Engineer: The binder covers a surface of an anticodon-binding domain-containing protein from bacteria, where several arginines lie among hydrophobic and polar patches. It is a 74-residue minibinder that makes contact through helices 3 and 4.

The target sequence is: MEGETRVVLRFKPSLAPIKAAVLPLVKKDGMPDIAHRIYDELRGRFTMFYDDGGSIGRRYRRQDEAGTPFAITVDGQTTQDGTVTVRHRDTLAQDRVDAGALAAYLTERLEG

The starting binder is: QTFGEVILEEIEKVKDKKLREIFRNGVLAVIKEKGSLSDDDFEDKFADLISKDVKANQVFLNLDNGYLIWERAQ

This is the structural model for those sequences.
Amino acid sequence: MEGETRVVLRFKPSLAPIKAAVLPLVKKDGMPDIAHRIYDELRGRFTMFYDDGGSIGRRYRRQDEAGTPFAITVDGQTTQDGTVTVRHRDTLAQDRVDAGALAAYLTERLEG
Amino acid sequence: QTFGEVILEEIEKVKDKKLREIFRNGVLAVIKEKGSLSDDDFEDKFADLISKDVKANQVFLNLDNGYLIWERAQ
């Protein structure tokens, strides 16, 4: 094979069909509810995607294949302090960002 | 290398001795029981721990990300 299993479409962030995905880490402890709220709040300004299907790594891969530049993960820390992990498609860097600051975070990075 | 083999290598980089042992033993138990470790097995095994323990949550995300970094380097 060159059984191509993983492809990363490196759309310029401003041109990506989906700007960011919102992913509950697991379907426990209110994480899906928080993820839905974030999705609902951001979808008015950005083309967003919500995904709770399968393991987190598989979901990251699906977004990489779609060219989505950012993945927002709602996790166990989110339920404690309201912060989320934002994963950058190209660098695989993970930033911890206050959920209330996500719109500004995306605005700054999608213009760049 | 398999997903499980890469995850076990990443686990040995975890600095917290207690969490390193917890993740190592859990992964090895799944491999012993099922013959391998899939992404889904890894998440299912630790879902309760990571929902309740912030440090474990951070370690889990770093381990999963370590596999993705390895995968891209291939």

How are edits judged?

Analyst: Each is made on the best design so far, the reference, and compared with it. All structures and changes in binding here come from computation, not measurement.

Engineer: Binder R72, on helix 4, lies against target V8 and L92, pairs with D64 and hydrogen-bonds to the R89 and D90 backbones. Does R72->L change the hold?

Analyst: Yes, it is predicted to lose hold. No reliable pose emerges, but leucine cannot make those polar bonds, which probably matters.

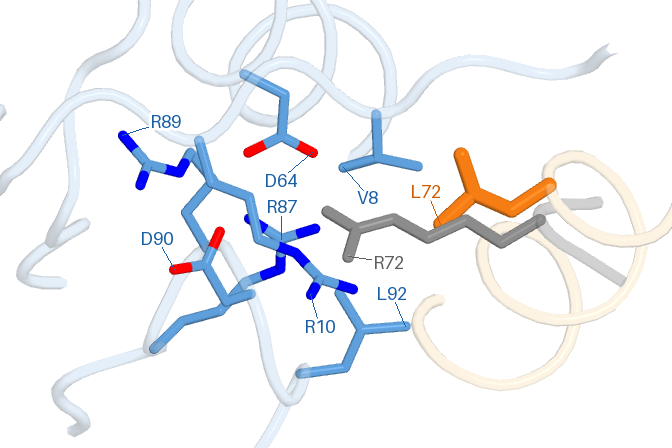
R72->L near target V8, D64 and L92, with the old side chain gray, the new orange and target residues blue. In every panel, a dashed line is a polar contact in that particular model; the description keeps to bonds found in a majority of the models.

Engineer: Binder A47, on helix 3, rests on target K28, and L68, on helix 4, on target Y60 and R61. Does A47->E + L68->I outperform the reference?

Analyst: No, it is predicted to underperform badly. The pose is uncertain, and neither edit can be singled out.

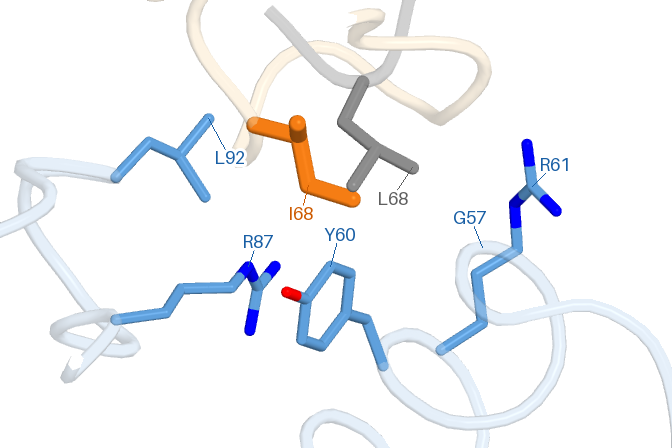
L68->I, laid onto the earlier pose, near target Y60 and R61.

Engineer: Binder R72 also sits near like charges, target R10 and R87. Does R72->E improve binding?

Analyst: No, predicted binding declines. E72 forms a salt bridge with target R10, which apparently cannot replace the arginine's wider network.

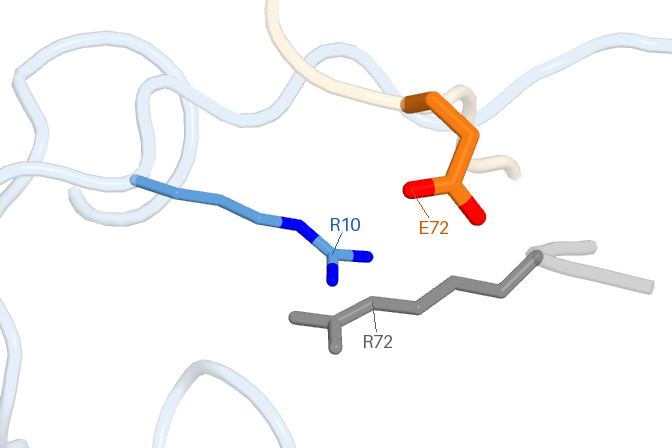
R72->E beside target R10, with the old binder laid onto the new pose.

Engineer: Binder E43, on helix 3, touches target V26 and S55 and hydrogen-bonds to the I56 backbone. Sort E43->D: stronger, weaker or no change?

Analyst: Stronger, as modelled, and it becomes the reference. D43 gives up target V26 but keeps the other contacts, so the shorter side chain may reach that backbone more comfortably.

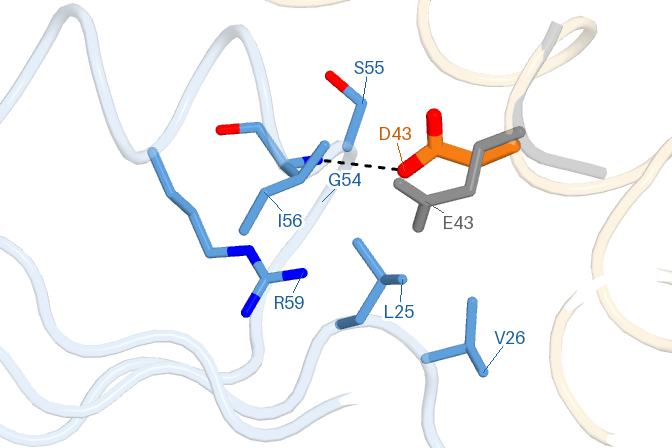
E43->D near target V26, S55 and I56.

Engineer: On helix 4, N62 grazes target Q94, while L68 rests on target Y60 and R61. With N62->D + L68->D, does the binder hold on differently?

Analyst: Yes, it is predicted to hold better, and both edits carry forward. D62 remains peripheral, while D68 forms salt bridges with target R61 and R87 and touches L92. Charge pairing is a plausible cause, though this trial cannot separate the edits.

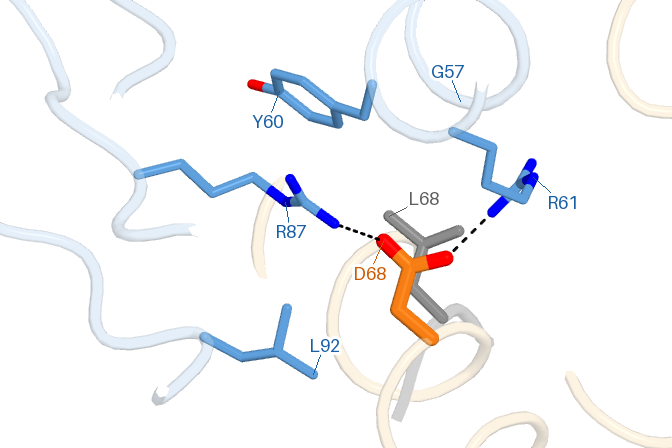
L68->D among target Y60, R61, R87 and L92.

Engineer: Binder N65, on helix 4, hydrogen-bonds to the target's L92 backbone and leans on Q94. Is it fair to say N65->M beats the reference?

Analyst: No, its computed binding is far weaker. M65 finds no lasting contact, the pose shifts, and binder D40 loses target S55 and R58. The backbone bond probably helps position the helix.

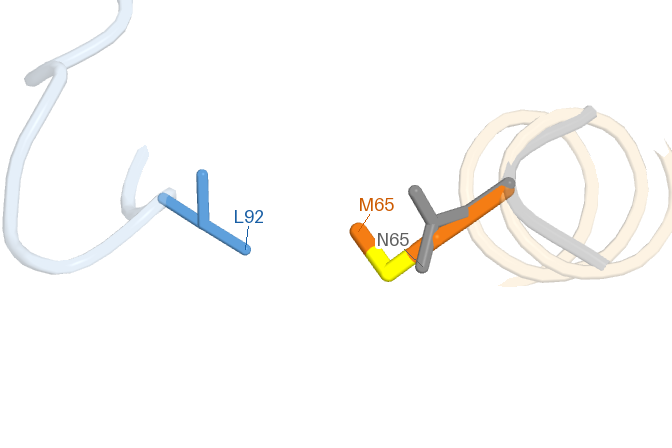
N65->M beside target L92, with the old binder laid onto the new pose.

Engineer: Binder V54, on helix 4, sits against target Q77 and Q80. Is binding improved by V54->P?

Analyst: No, predicted binding declines sharply. P54 only brushes target Q80, and the binder moves. Proline lacks a backbone NH and restricts the chain, so it may distort this end of the helix.

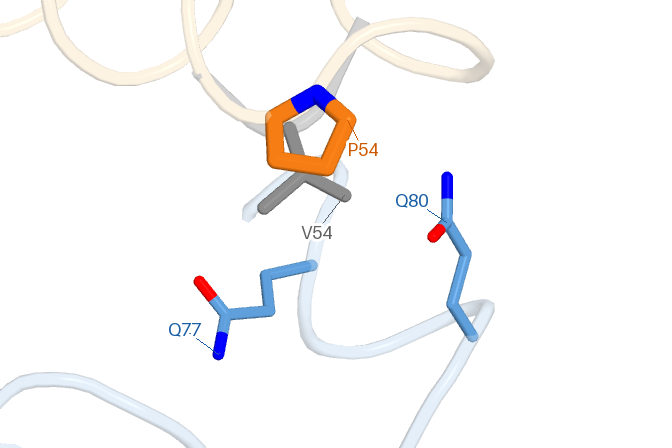
V54->P beside target Q77 and Q80.

Engineer: Back at binder N65, with its bond to the target's L92 backbone, is N65->Y stronger, weaker or unchanged?

Analyst: Much weaker, by prediction. Y65 hardly reaches target L92 and Q94, and binder R72 loses its bond to target D90. Like methionine, tyrosine seems unable to replace the small amide.

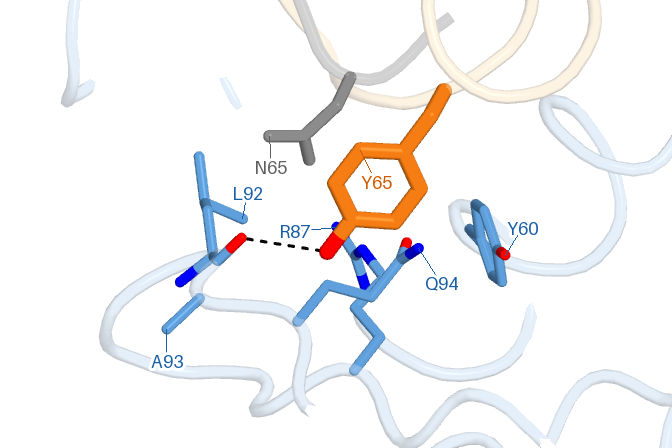
N65->Y near target Y60, L92 and Q94.

Engineer: Binder Q58, on helix 4, only skims target R96 in the reference. If we swap in Q58->Y, does the hold change?

Analyst: Yes, the predicted hold is far poorer. There is no dependable pose, and so light an original contact does not explain the loss.

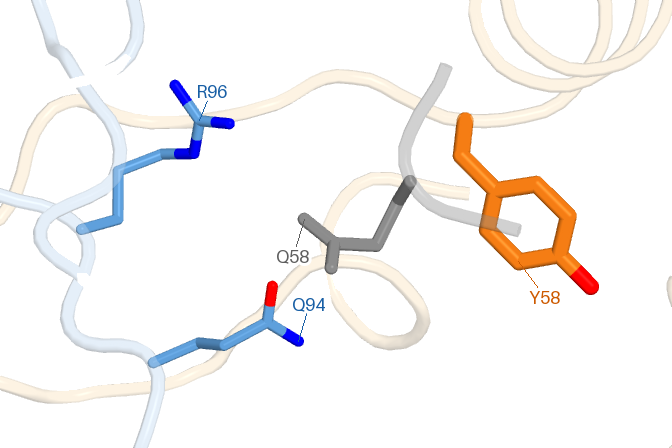
Q58->Y, laid onto the earlier pose, near target Q94 and R96.

Engineer: V54->I adds one carbon to the valine facing target Q77 and Q80. Does it outperform the reference?

Analyst: No, it is predicted to fall far short. I54 keeps both partners, but binder D39 loses target R61, and binder D40 loses target S55 and R58, which D39 takes up. The extra bulk may disturb how helix 3 sits.

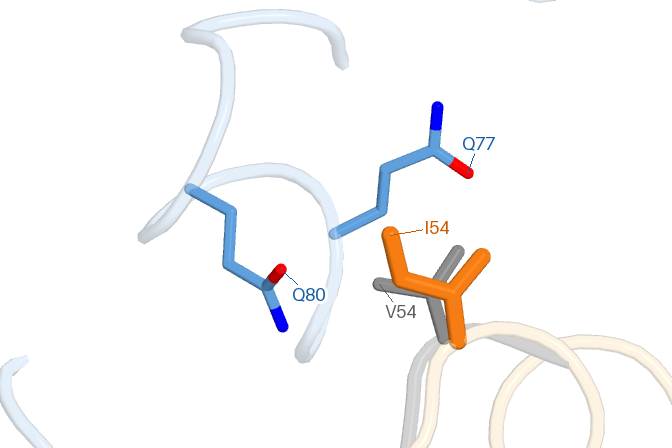
V54->I beside target Q77 and Q80.

Engineer: Binder N57, on helix 4, hydrogen-bonds to target D75 and the G76 backbone. Does N57->S improve binding?

Analyst: No, modelled binding drops steeply. S57 makes only glancing contacts and the pose shifts. Serine is probably too short to make those bonds.

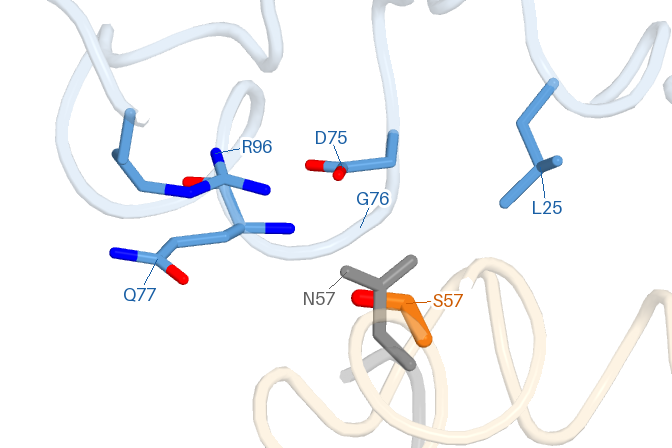
N57->S near target L25, D75, G76 and Q77.

Engineer: The binder's own D64, on helix 4, lightly touches target G57, Y60 and R61. Where does D64->I fall: stronger, weaker or no change?

Analyst: Stronger in the prediction, making it the new reference. I64 nestles against target I56 and Y60, a hydrophobic patch that likely suits it better than a carboxylate.

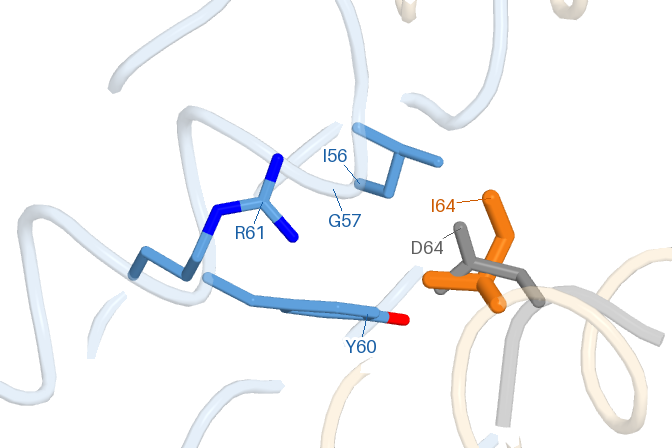
Binder D64->I near target I56, Y60 and R61.

Engineer: Binder D40, on helix 3, bonds to the target's S55 backbone, and R72 retains its network around target D64. Does D40->H + R72->W alter the hold?

Analyst: Yes, it is predicted to lose much of its hold. H40 scarcely meets target S55, and W72 lies on target R6, V8 and L92 without the arginine's polar bonds. Either loss could contribute.

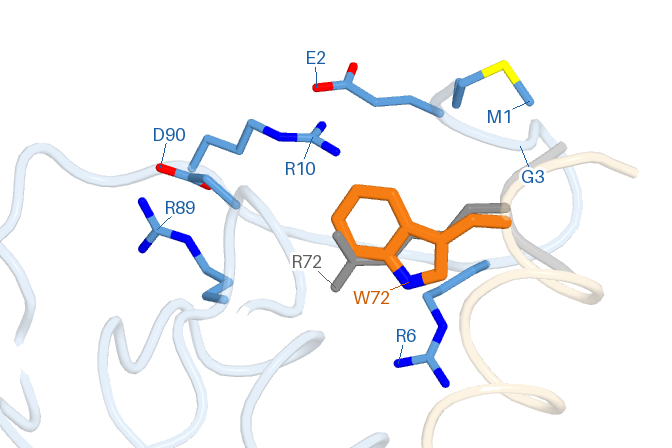
R72->W near target R6, R10, R89 and D90.

Engineer: Binder K52, on helix 3, just reaches target Q80. Does K52->R beat the reference?

Analyst: No, it is expected to bind far more weakly. R52 has no stable partner, and binder Y67 and D68 lose target R61. The contacts do not readily explain so large an effect.

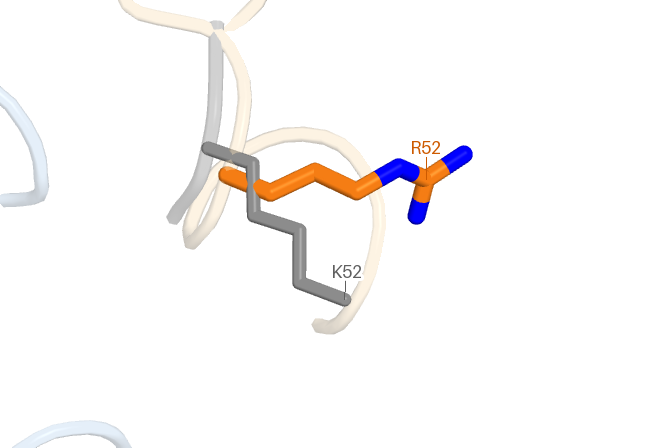
K52->R, with no target residue close enough to draw.

Engineer: Binder D68 pairs with target R61 and R87. Does reverting it alone, D68->L, improve binding?

Analyst: No, computed binding declines. L68 rests on target Y60 and cannot form either salt bridge. This isolates position 68 and supports the idea that the arginines favor an acid there.

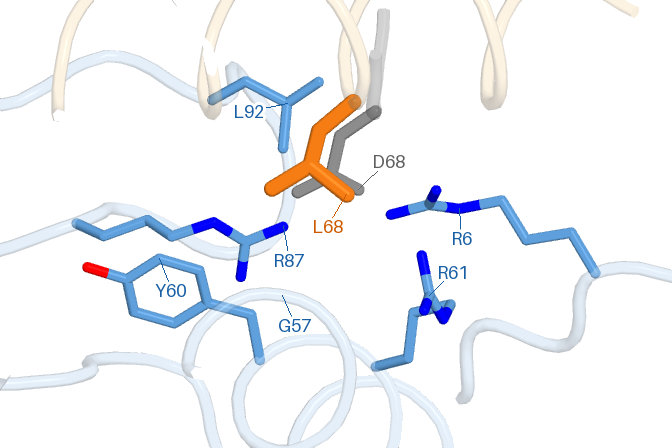
D68->L among target Y60, R61 and R87.

Engineer: Binder D39, on helix 3, touches target R58 and pairs with R61. Sort D39->N: stronger, weaker or no change?

Analyst: No predicted change, so the reference stays. N39 keeps target R58. Target R61 loses binder positions 39, 67 and 68 but pairs with binder E71, which may compensate.

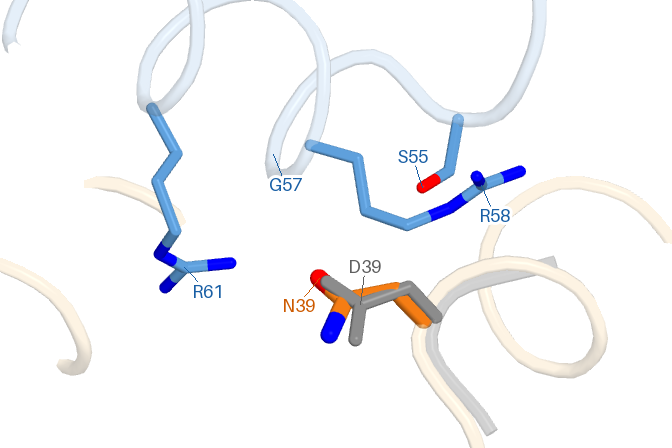
D39->N near target R58 and R61.

Engineer: Binder D43 bonds to the target's I56 backbone, and D68 bridges target R61 and R87. Does D43->F + D68->W hold on any differently?

Analyst: Yes, its modelled hold is far weaker. F43 lies against target V26 and S55, and W68 against target Y60, R61 and L92. The rings apparently cannot make up for the lost polar bonds, though each edit's share is unknown.

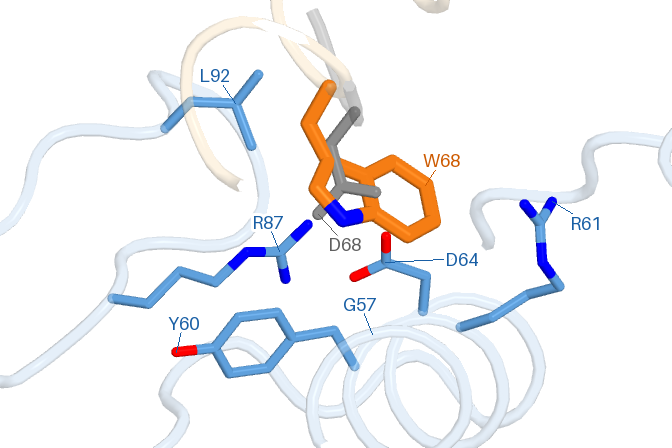
D68->W among target Y60, R61 and L92.

Engineer: D43->Q changes only the aspartate at target S55 and I56. Does it outperform the reference?

Analyst: No, it is predicted to underperform. Q43 keeps both contacts and adds a bond to the target's L25 backbone, but binder A47 loses target V26. Since glutamate also trails aspartate, a short side chain seems to fit better.

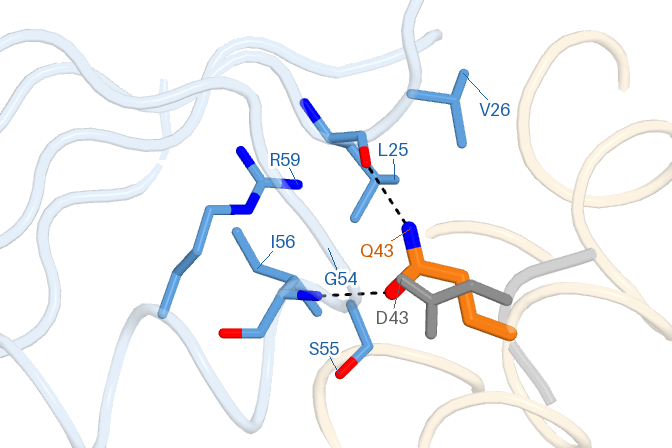
D43->Q near target L25, V26, S55 and I56.

Engineer: Binder D39 meets target R58 and R61, and D40 the target's S55 backbone. Is binding improved by D39->Y + D40->T?

Analyst: No, predicted binding is on a par, and neither edit is kept. Y39 lies on target G57 and R58, while T40 grazes target S55 and R58. Gains elsewhere, such as binder L61 against target T85, may offset the lost bonds.

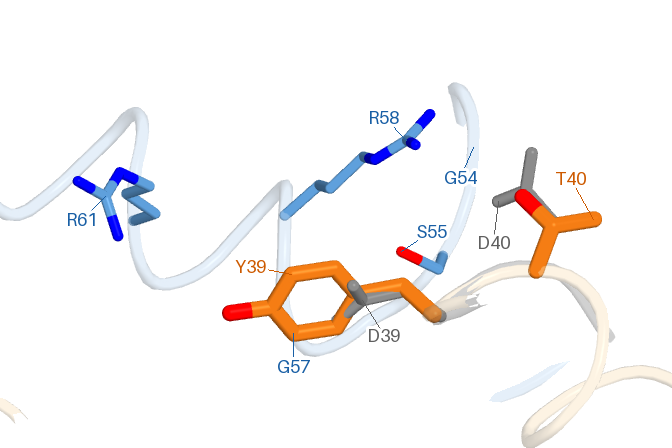
D39->Y + D40->T near target S55, G57, R58 and R61.

Engineer: Which design is best overall?

Analyst: The one carrying E43->D + N62->D + D64->I + L68->D, which is predicted to bind far better than the start, with a confidently modelled interface.

Its sequence is: QTFGEVILEEIEKVKDKKLREIFRNGVLAVIKEKGSLSDDDFDDKFADLISKDVKANQVFLDLINGYDIWERAQ

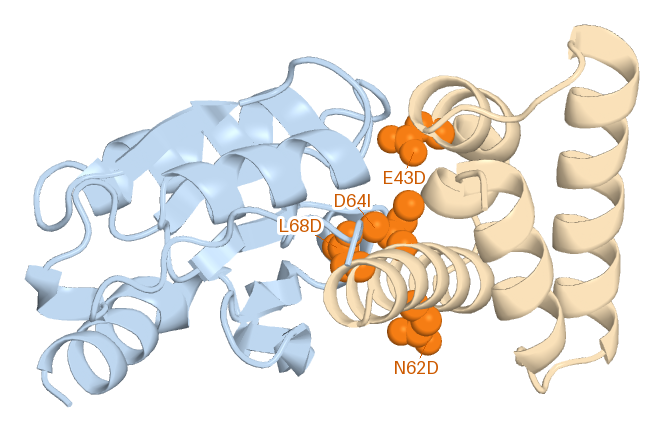
The whole final complex, with the target pale blue, the binder pale orange and side chains that differ from the start as orange spheres.

Engineer: What does this target want from a binder?

Analyst: On helix 4, the predictions favor an acid at 68 for target R61 and R87, and a hydrophobic side chain at 64 for target I56 and Y60. They also favor residues that bond to the target's backbone: a short aspartate at 43, asparagines at 57 and 65, and arginine at 72, which also pairs with target D64. Valine suits binder position 54, against target Q77. Binder positions 39 and 40 tolerate some change, and the value of its D62 is never isolated.

The predictions argue against trading those polar anchors for hydrophobic bulk, shortening 57, or putting proline or isoleucine at 54. Even light contact does not make a position safe to edit, since Q58->Y and K52->R both bring large predicted losses.